Substitutions in a nanobody against a MarR family regulator

The target is a MarR family transcriptional regulator from Mageeibacillus indolicus.

Target sequence: MQGRGRKAAKVKKIFDVHDLIMTHQANAFYERIIWPIISEYKITYNQLLILLIADDCPGIQINELAFCFGGAQSNVSSLCKNLELHGLMERRREGADERRVMVEVTPAGQEIISALKGNLGQSLTQKTLQENLDEMMAWFVGK

Starting nanobody, numbered sequentially along the chain: QVQLVESGGGLVQPGRSLRLSCAASGYTSMNRLFAWYRQAPGKQRELVASIWQHFMLSYADSVKGRFTISRDNGKNTVYLQMNSLKPEDTAVYYCNVIGTSYWGQGTQVTVSS

This is the structural model for those sequences.
């Protein structure tokens, strides 16, 4: 029988072998790079991601952060409030508009980001997660 | 000083495609969060799509599956590929580096039968 699981038929649209391998690689990256930071600094993955976005985008408003992050604005606002309570982020209201709450990463939050960047520099020969995923995708689809 | 110039708008029939470009200058790094917004007459400006780094993409529900944001760091340019255009997509489209207050003139997209 000639049927194969690696057909390019949209790679079967759901969790076929390619999806499973990509998930495995992402989990390996998480365990090697992310988990040591999260466990040492006692934050969540979502909080780490929010710190990373906010550090790249000084002056970002919570509604913009929620759009980029992909979560409900109330959930992202709660994550930012928690980060502020722990001294990792500051929130500032701009004017009377409640939707114009800006956030900024504190020096303590920047220390966490620096530690993550140190782990990245040591572990992946400076490749990003996207570059690793792109290489895997090219390999499996017969580039 | 950051400058953003939008281009690629036009008048097209429903179902057609357009590709918008956002040329950025004055940045030392193109790793910032870029977004496309749109504003129809009498409406508030709304987020349409965003790209952080080269892989964290987000879209408004009204454009998912039809629009694709992308970037070319070598040209300091962010794109919005708009397929299957609908009259409801008619608006002035703006790009912005999120966190900044700079807004260009935008580019008009009109989808009319």

All structures and binding effects described here are computed predictions, not measurements.

1. The first mutant is L33→G/S50→T/M56→W/I98→L. In the starting binder, L33 rests against target C57 and C68, S50 against target F67, M56 against target L49, I53 and F69, and I98 against target I60 and E64. The sequence containing these substitutions is predicted to bind more tightly and becomes the reference, on which subsequent mutants are built. Binder W56 trades the methionine's contacts for packing and a backbone hydrogen bond at target C68. T50 adds target C68 and L98 adds target C57, which G33 only grazes. Binder R32 gains a hydrogen bond to the target P58 backbone, and binder A60 meets target F67. A closer fit around both cysteines may explain the gain, although no substitution is isolated.

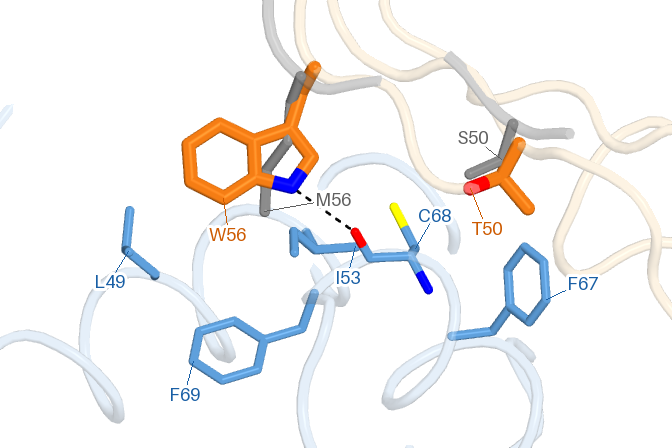
M56→W and S50→T near target L49, F67, C68 and F69, with old side chains gray, new ones orange and target residues blue. Each close-up shows one of several predicted models, with close polar atoms joined by dashes; the text goes by what most predictions agree on, which may be fewer bonds.

2. G33→A/G99→A adds a methyl group to two binder glycines: G33 grazes target C57, and G99 lightly meets target C57 to I60 and E64. According to the prediction, the pair makes the binder worse at holding the target, and the reference stands. A99 packs against target C57 and I60, while A33 makes only faint contact. Other contacts shift, with binder W56 reaching target L49, but binder L47, W56 and L98 lose packing on target E64, C68 and C57, respectively. The added bulk may nudge the binder out of register.

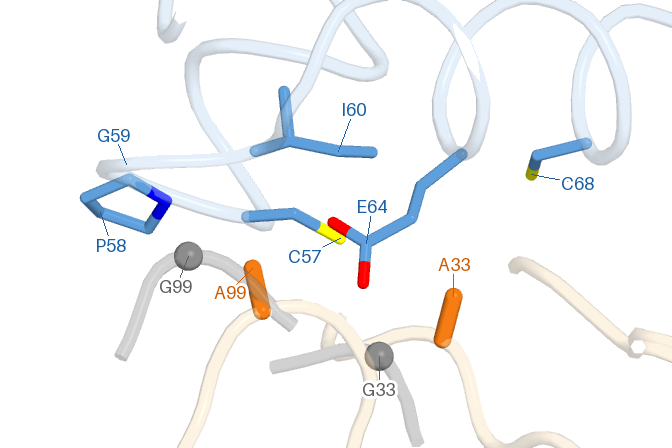
G99→A and G33→A beside target C57, I60, E64 and C68.

3. In R32→I/Y59→I/N96→Y/L98→P, the outgoing R32 hydrogen-bonds to the target backbone at D56 and P58, and L98 covers target C57, I60 and E64. Y59 and N96 merely brush target F67 and E64, respectively. With these substitutions, predicted affinity falls sharply. No reliable complex is modelled, possibly because isoleucine cannot hydrogen-bond through its side chain and proline constrains the CDR3 backbone.

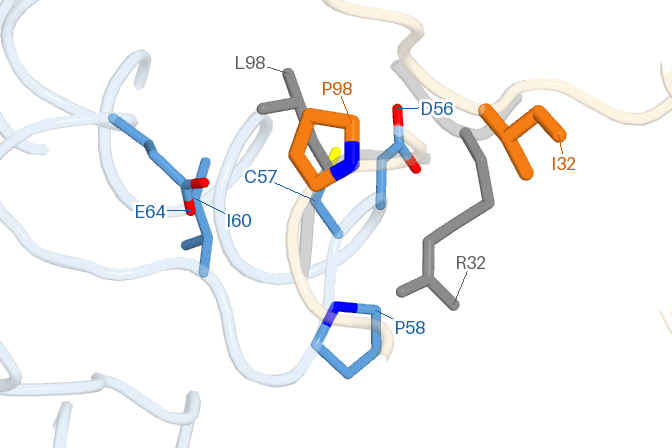
L98→P and R32→I overlaid on the reference pose, with target D56, P58, I60 and E64.

4. S58→M/G99→W replaces the lightly contacting CDR3 glycine and a CDR2 serine that lies against target F67 and C68, hydrogen-bonding to the F67 backbone. This variant probably binds far less strongly, and the prediction yields no dependable pose. Methionine lacks the serine hydroxyl, and tryptophan may be too large to sit beside the target's C57 to I60 loop.

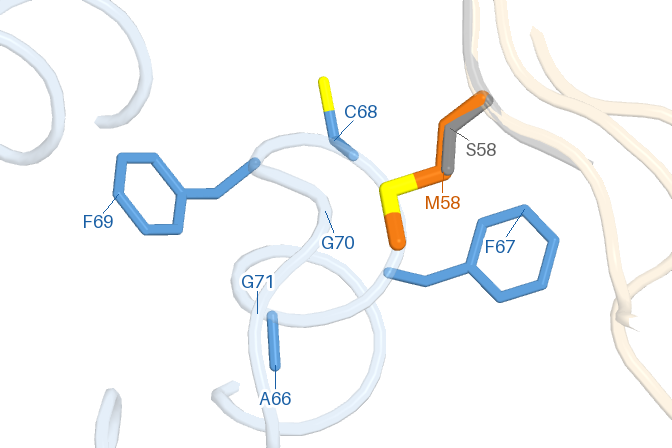
S58→M placed on the reference pose, near target F67, C68 and F69.

5. H54→M/S58→N alters two CDR2 residues. H54 has no persistent target contact, whereas S58 bonds to the backbone of target F67. The sequence containing this pair is predicted to bind more tightly and becomes the new reference. N58 still lies against target F67 but bonds to the backbone of target C68. Binder W56 gains target L49, and binder R32 loses its bond to target P58. Since M54 also makes no lasting contact, the asparagine amide is the likelier contributor, though it is not tested alone. Similar C68 and L49 contacts appear in mutant 2, so they cannot fully explain the gain.

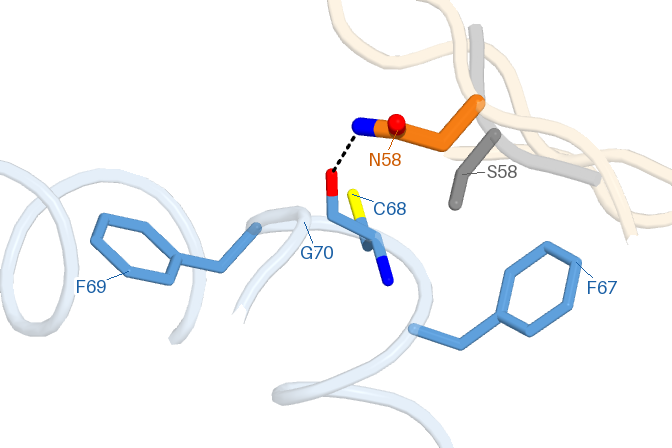
S58→N beside target F67, C68, F69 and G70.

6. N31→S/N58→D changes binder N31, which rests on target D56, and the newly adopted N58, which bonds to target C68. According to the prediction, this makes the binder much worse at holding the target, with no trustworthy pose. Aspartate is close to asparagine in size but is charged and lacks its hydrogen-bond donor, which may suit the target's backbone carbonyls poorly. The shorter S31 could also contribute.

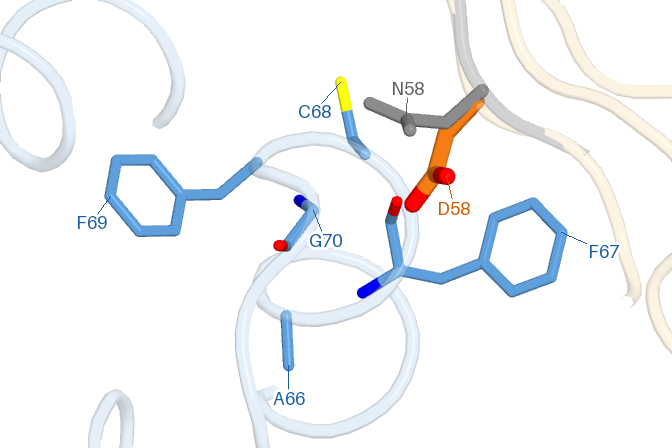
N58→D superposed on the reference pose, with target A66 to G70.

7. N31→L/G33→D/Y59→N/G99→Y affects the packing of binder N31 on target D56 and three light contacts: G33 with target C57, Y59 with target F67, and G99 with the target loop. With this set, computed affinity falls steeply, and the binder cannot be placed with confidence. A carboxylate and an aromatic ring may crowd the spaces left by the glycines.

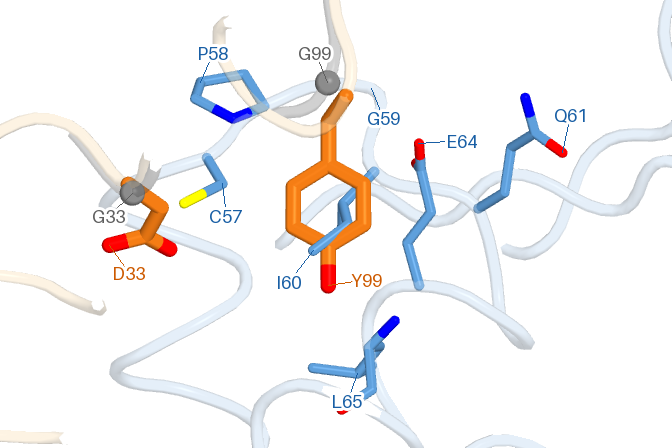
G99→Y and G33→D on the reference pose, near target C57 to Q61 and E64.

8. R32→I/W52→F/W56→K/N58→S replaces four hydrogen-bonding binder residues. R32 and W52 bond to target D56, W56 and N58 bond to target C68, and W52 also packs against target L52, I53 and C68. The variant is expected to bind far less strongly and has no reliable pose. Losing both indole rings plausibly costs packing and hydrogen bonds together. Serine at binder position 58 is a less likely sole cause, since earlier references accommodate it.

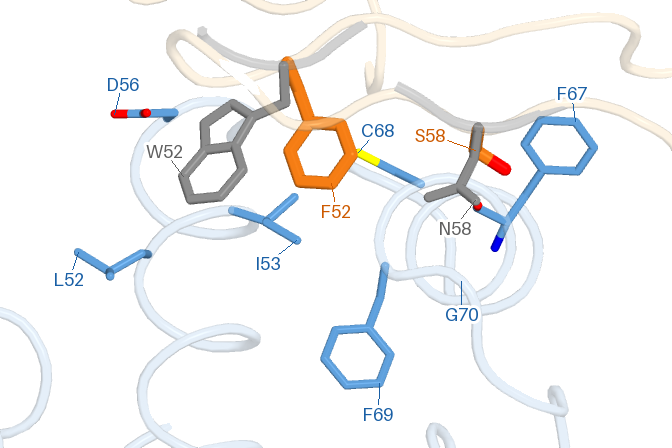
W52→F and N58→S overlaid on the reference pose, with target L52, I53, D56, F67 and C68.

9. N31→L/Y59→D exchanges the asparagine lying on target D56 and the tyrosine skimming target F67. The sequence containing both is predicted to bind much more loosely, without a credible complex. The modest contacts of the old residues do not explain so large a loss.

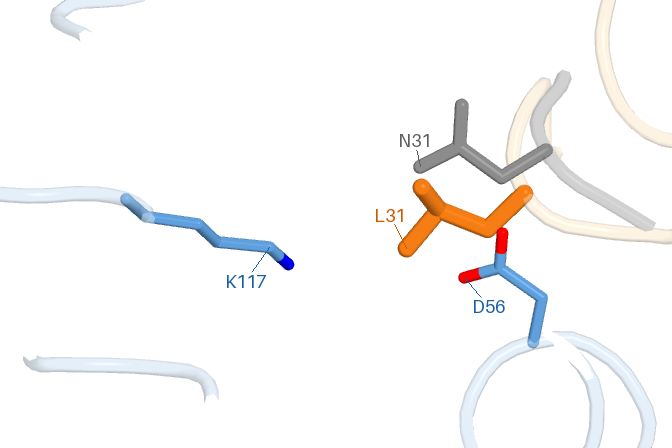
N31→L placed on the reference pose, near target D56 and K117.

10. In W52→D/Q53→E/N58→Q/G99→N, the original W52 and Q53 both hydrogen-bond to target D56, N58 bonds to target C68, and G99 borders the target loop. According to the prediction, these substitutions make the binder far worse at holding the target. The pose is uncertain, but two new carboxylates would probably repel target D56, and aspartate cannot supply the tryptophan's hydrophobic surface.

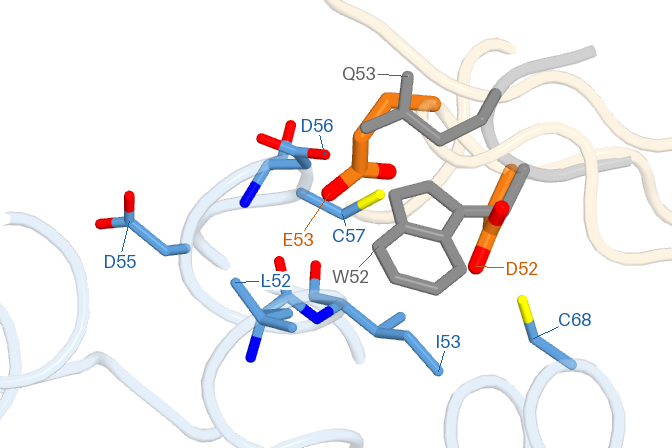
W52→D and Q53→E on the reference pose, with target L52, I53, D55 and D56.

11. N31→H/R32→V/G33→W/N96→R alters the CDR1 stretch that meets target D56, C57 and P58, along with N96, which brushes target E64. With these substitutions, modelled affinity falls greatly. W33 packs against target I53, C57 and C68, and R96 forms a salt bridge with target E64. However, H31 and V32 scarcely reach target D56, binder Q53 loses its bond to that residue, and binder W52 and W56 lose packing on target I53 and C68, respectively. The new contacts apparently fail to compensate for the disrupted ones.

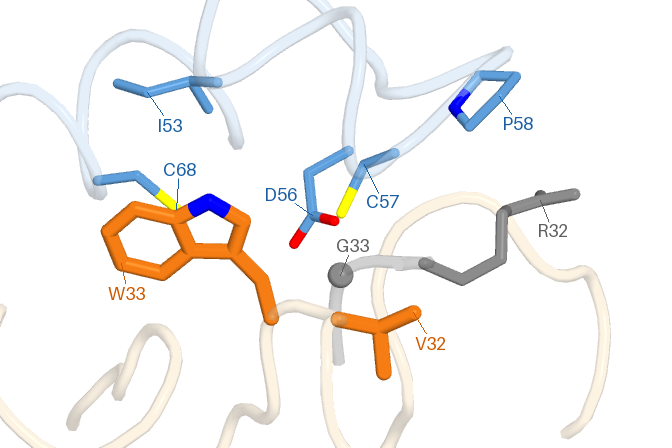
G33→W and R32→V beside target I53, D56, C57, P58 and C68.

12. G33→K/F55→M/N96→S/G99→P changes binder residues with little direct contact. F55 has no stable partner, and the others lightly touch the target loop or target E64. The variant probably binds much less strongly, and no dependable complex is predicted. The glycines may provide clearance or backbone freedom that lysine and proline remove.

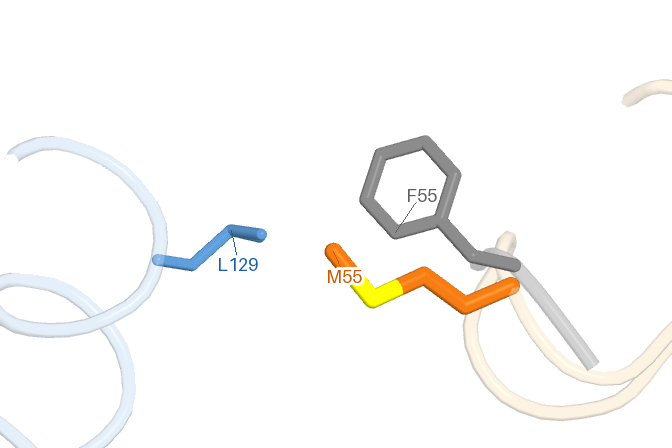
F55→M superposed on the reference pose, with target L129.

13. Y59→F/G99→L removes the hydroxyl from the tyrosine grazing target F67 and enlarges the glycine next to target C57 to I60. The sequence containing this pair is predicted to bind far more loosely, with no convincing pose. Because the tyrosine change is conservative, crowding by L99 is the more plausible cause.

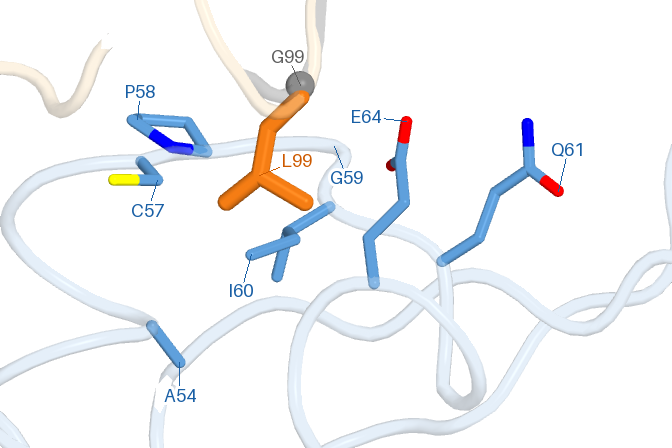
G99→L overlaid on the reference pose, near target C57 to Q61 and E64.

14. R32→W/T50→M/N58→F/G99→Y puts bulky, largely nonpolar side chains at four binder sites. R32 contacts target D56 to P58, T50 and N58 meet target F67 and C68, and G99 skirts the target loop. According to the prediction, the set makes the binder much worse at holding the target. No firm pose emerges; lost hydrogen bonds and steric crowding may both contribute.

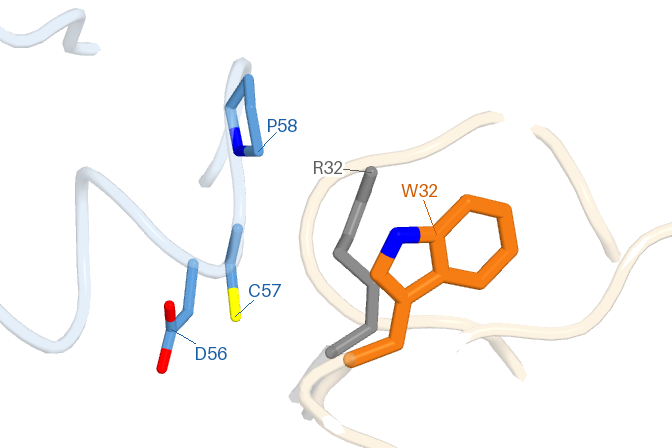
R32→W on the reference pose, with target D56, C57 and P58.

15. N58→R/L98→A lengthens the residue bonded to target C68 and shortens the one covering target C57, I60 and E64. With this pair, predicted affinity falls sharply, and the binding geometry is unresolved. Alanine probably leaves a gap that leucine or isoleucine fills, while arginine may be too long for the asparagine's site.

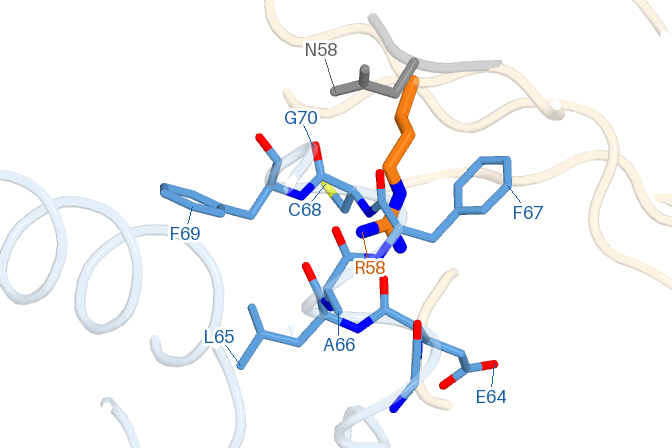
N58→R placed on the reference pose, near target N63 to G70.

16. R32→S/L98→F replaces two binder residues that share target C57; R32 also bonds to the target D56 backbone, and L98 meets target I60 and E64. The variant is expected to bind far less strongly, and its contacts cannot be assigned reliably. Serine may be too short to reach the target, and a rigid ring may fit less well than a branched aliphatic side chain.

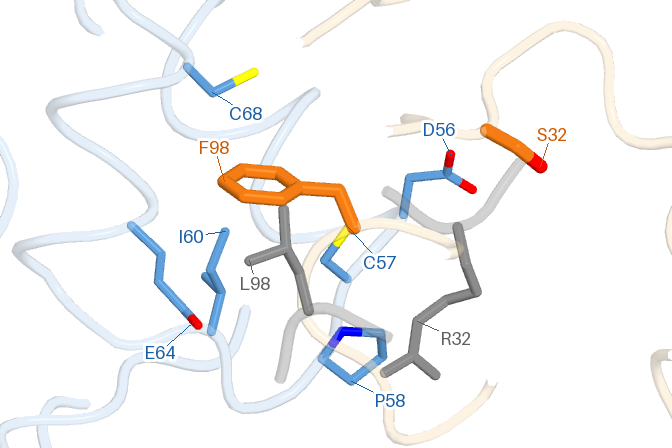
L98→F and R32→S with target D56, C57, I60 and E64.

17. In N31→P/R32→F/T50→S/G99→A, the outgoing N31 and R32 engage target D56, T50 rests on target F67 and C68, and G99 edges the target loop. The sequence containing these substitutions is predicted to bind much more loosely and gives no reliable pose. S50 and A99 each occur in earlier modelled complexes, which suggests that the loss of polar CDR1 side chains adds to the damage.

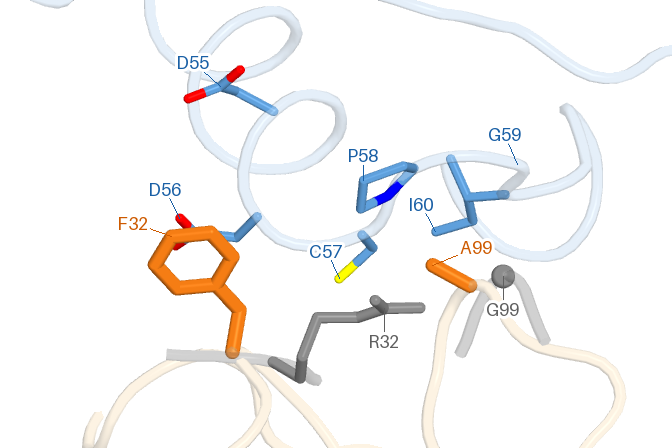
R32→F and G99→A superposed on the reference pose, with target D55 to I60.

18. R32→N/N58→R/L98→D/G99→R changes the binder residues bonded to the target backbone at D56 and C68, together with the CDR3 pair facing target C57, I60 and E64. According to the prediction, this makes the binder far worse at holding the target, and no dependable complex results. D98 would bring negative charge close to target E64, and both new arginines may lack room.

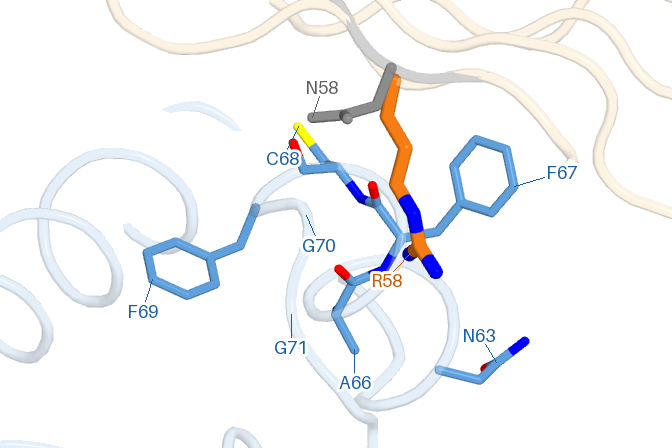
N58→R overlaid on the reference pose, near target N63 and A66 to G71.

The best design overall is mutant 5, which carries L33→G/S50→T/H54→M/M56→W/S58→N/I98→L. It is predicted to bind far better than the starting nanobody, and its interface is modelled with confidence.

Final sequence: QVQLVESGGGLVQPGRSLRLSCAASGYTSMNRGFAWYRQAPGKQRELVATIWQMFWLNYADSVKGRFTISRDNGKNTVYLQMNSLKPEDTAVYYCNVLGTSYWGQGTQVTVSS

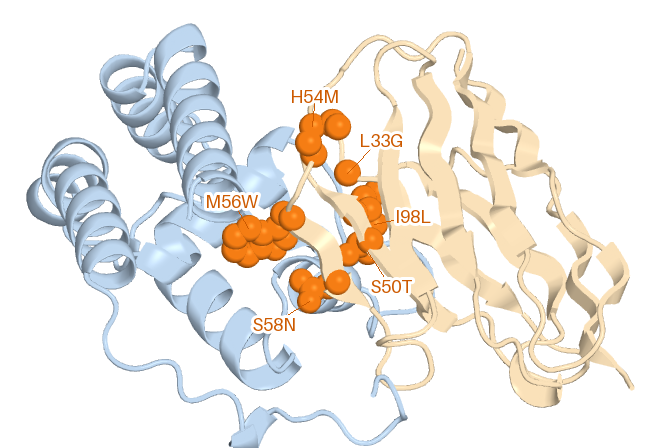
The final complex, with the target pale blue, the binder pale orange and side chains that differ from the start as orange spheres.

The predictions favor a binder that combines hydrogen bonds to target D56, E64 and the C68 backbone with close packing on the neighboring hydrophobic residues. Around target D56, they favor polar N31 and the hydrogen-bonding R32, W52 and Q53, with the W52 ring also covering target L52 and I53. Around target F67 and C68, they favor a small branched T50, an aromatic W56 and a short, neutral, polar residue at binder position 58, preferably asparagine, supported by framework L47 and A60. Binder Y37 bonds to target E64, and aliphatic L98 covers target C57, I60 and E64.

The predictions also favor glycine at binder positions 33 and 99, although the starting complex accommodates L33. They disfavor replacing binder R32, adding any side chain at 99, placing bulky or charged residues at 58, and bringing acidic groups near target D56 or E64. Because every mutant combines substitutions, these preferences are inferred from recurring patterns and chemistry, and none is established in isolation.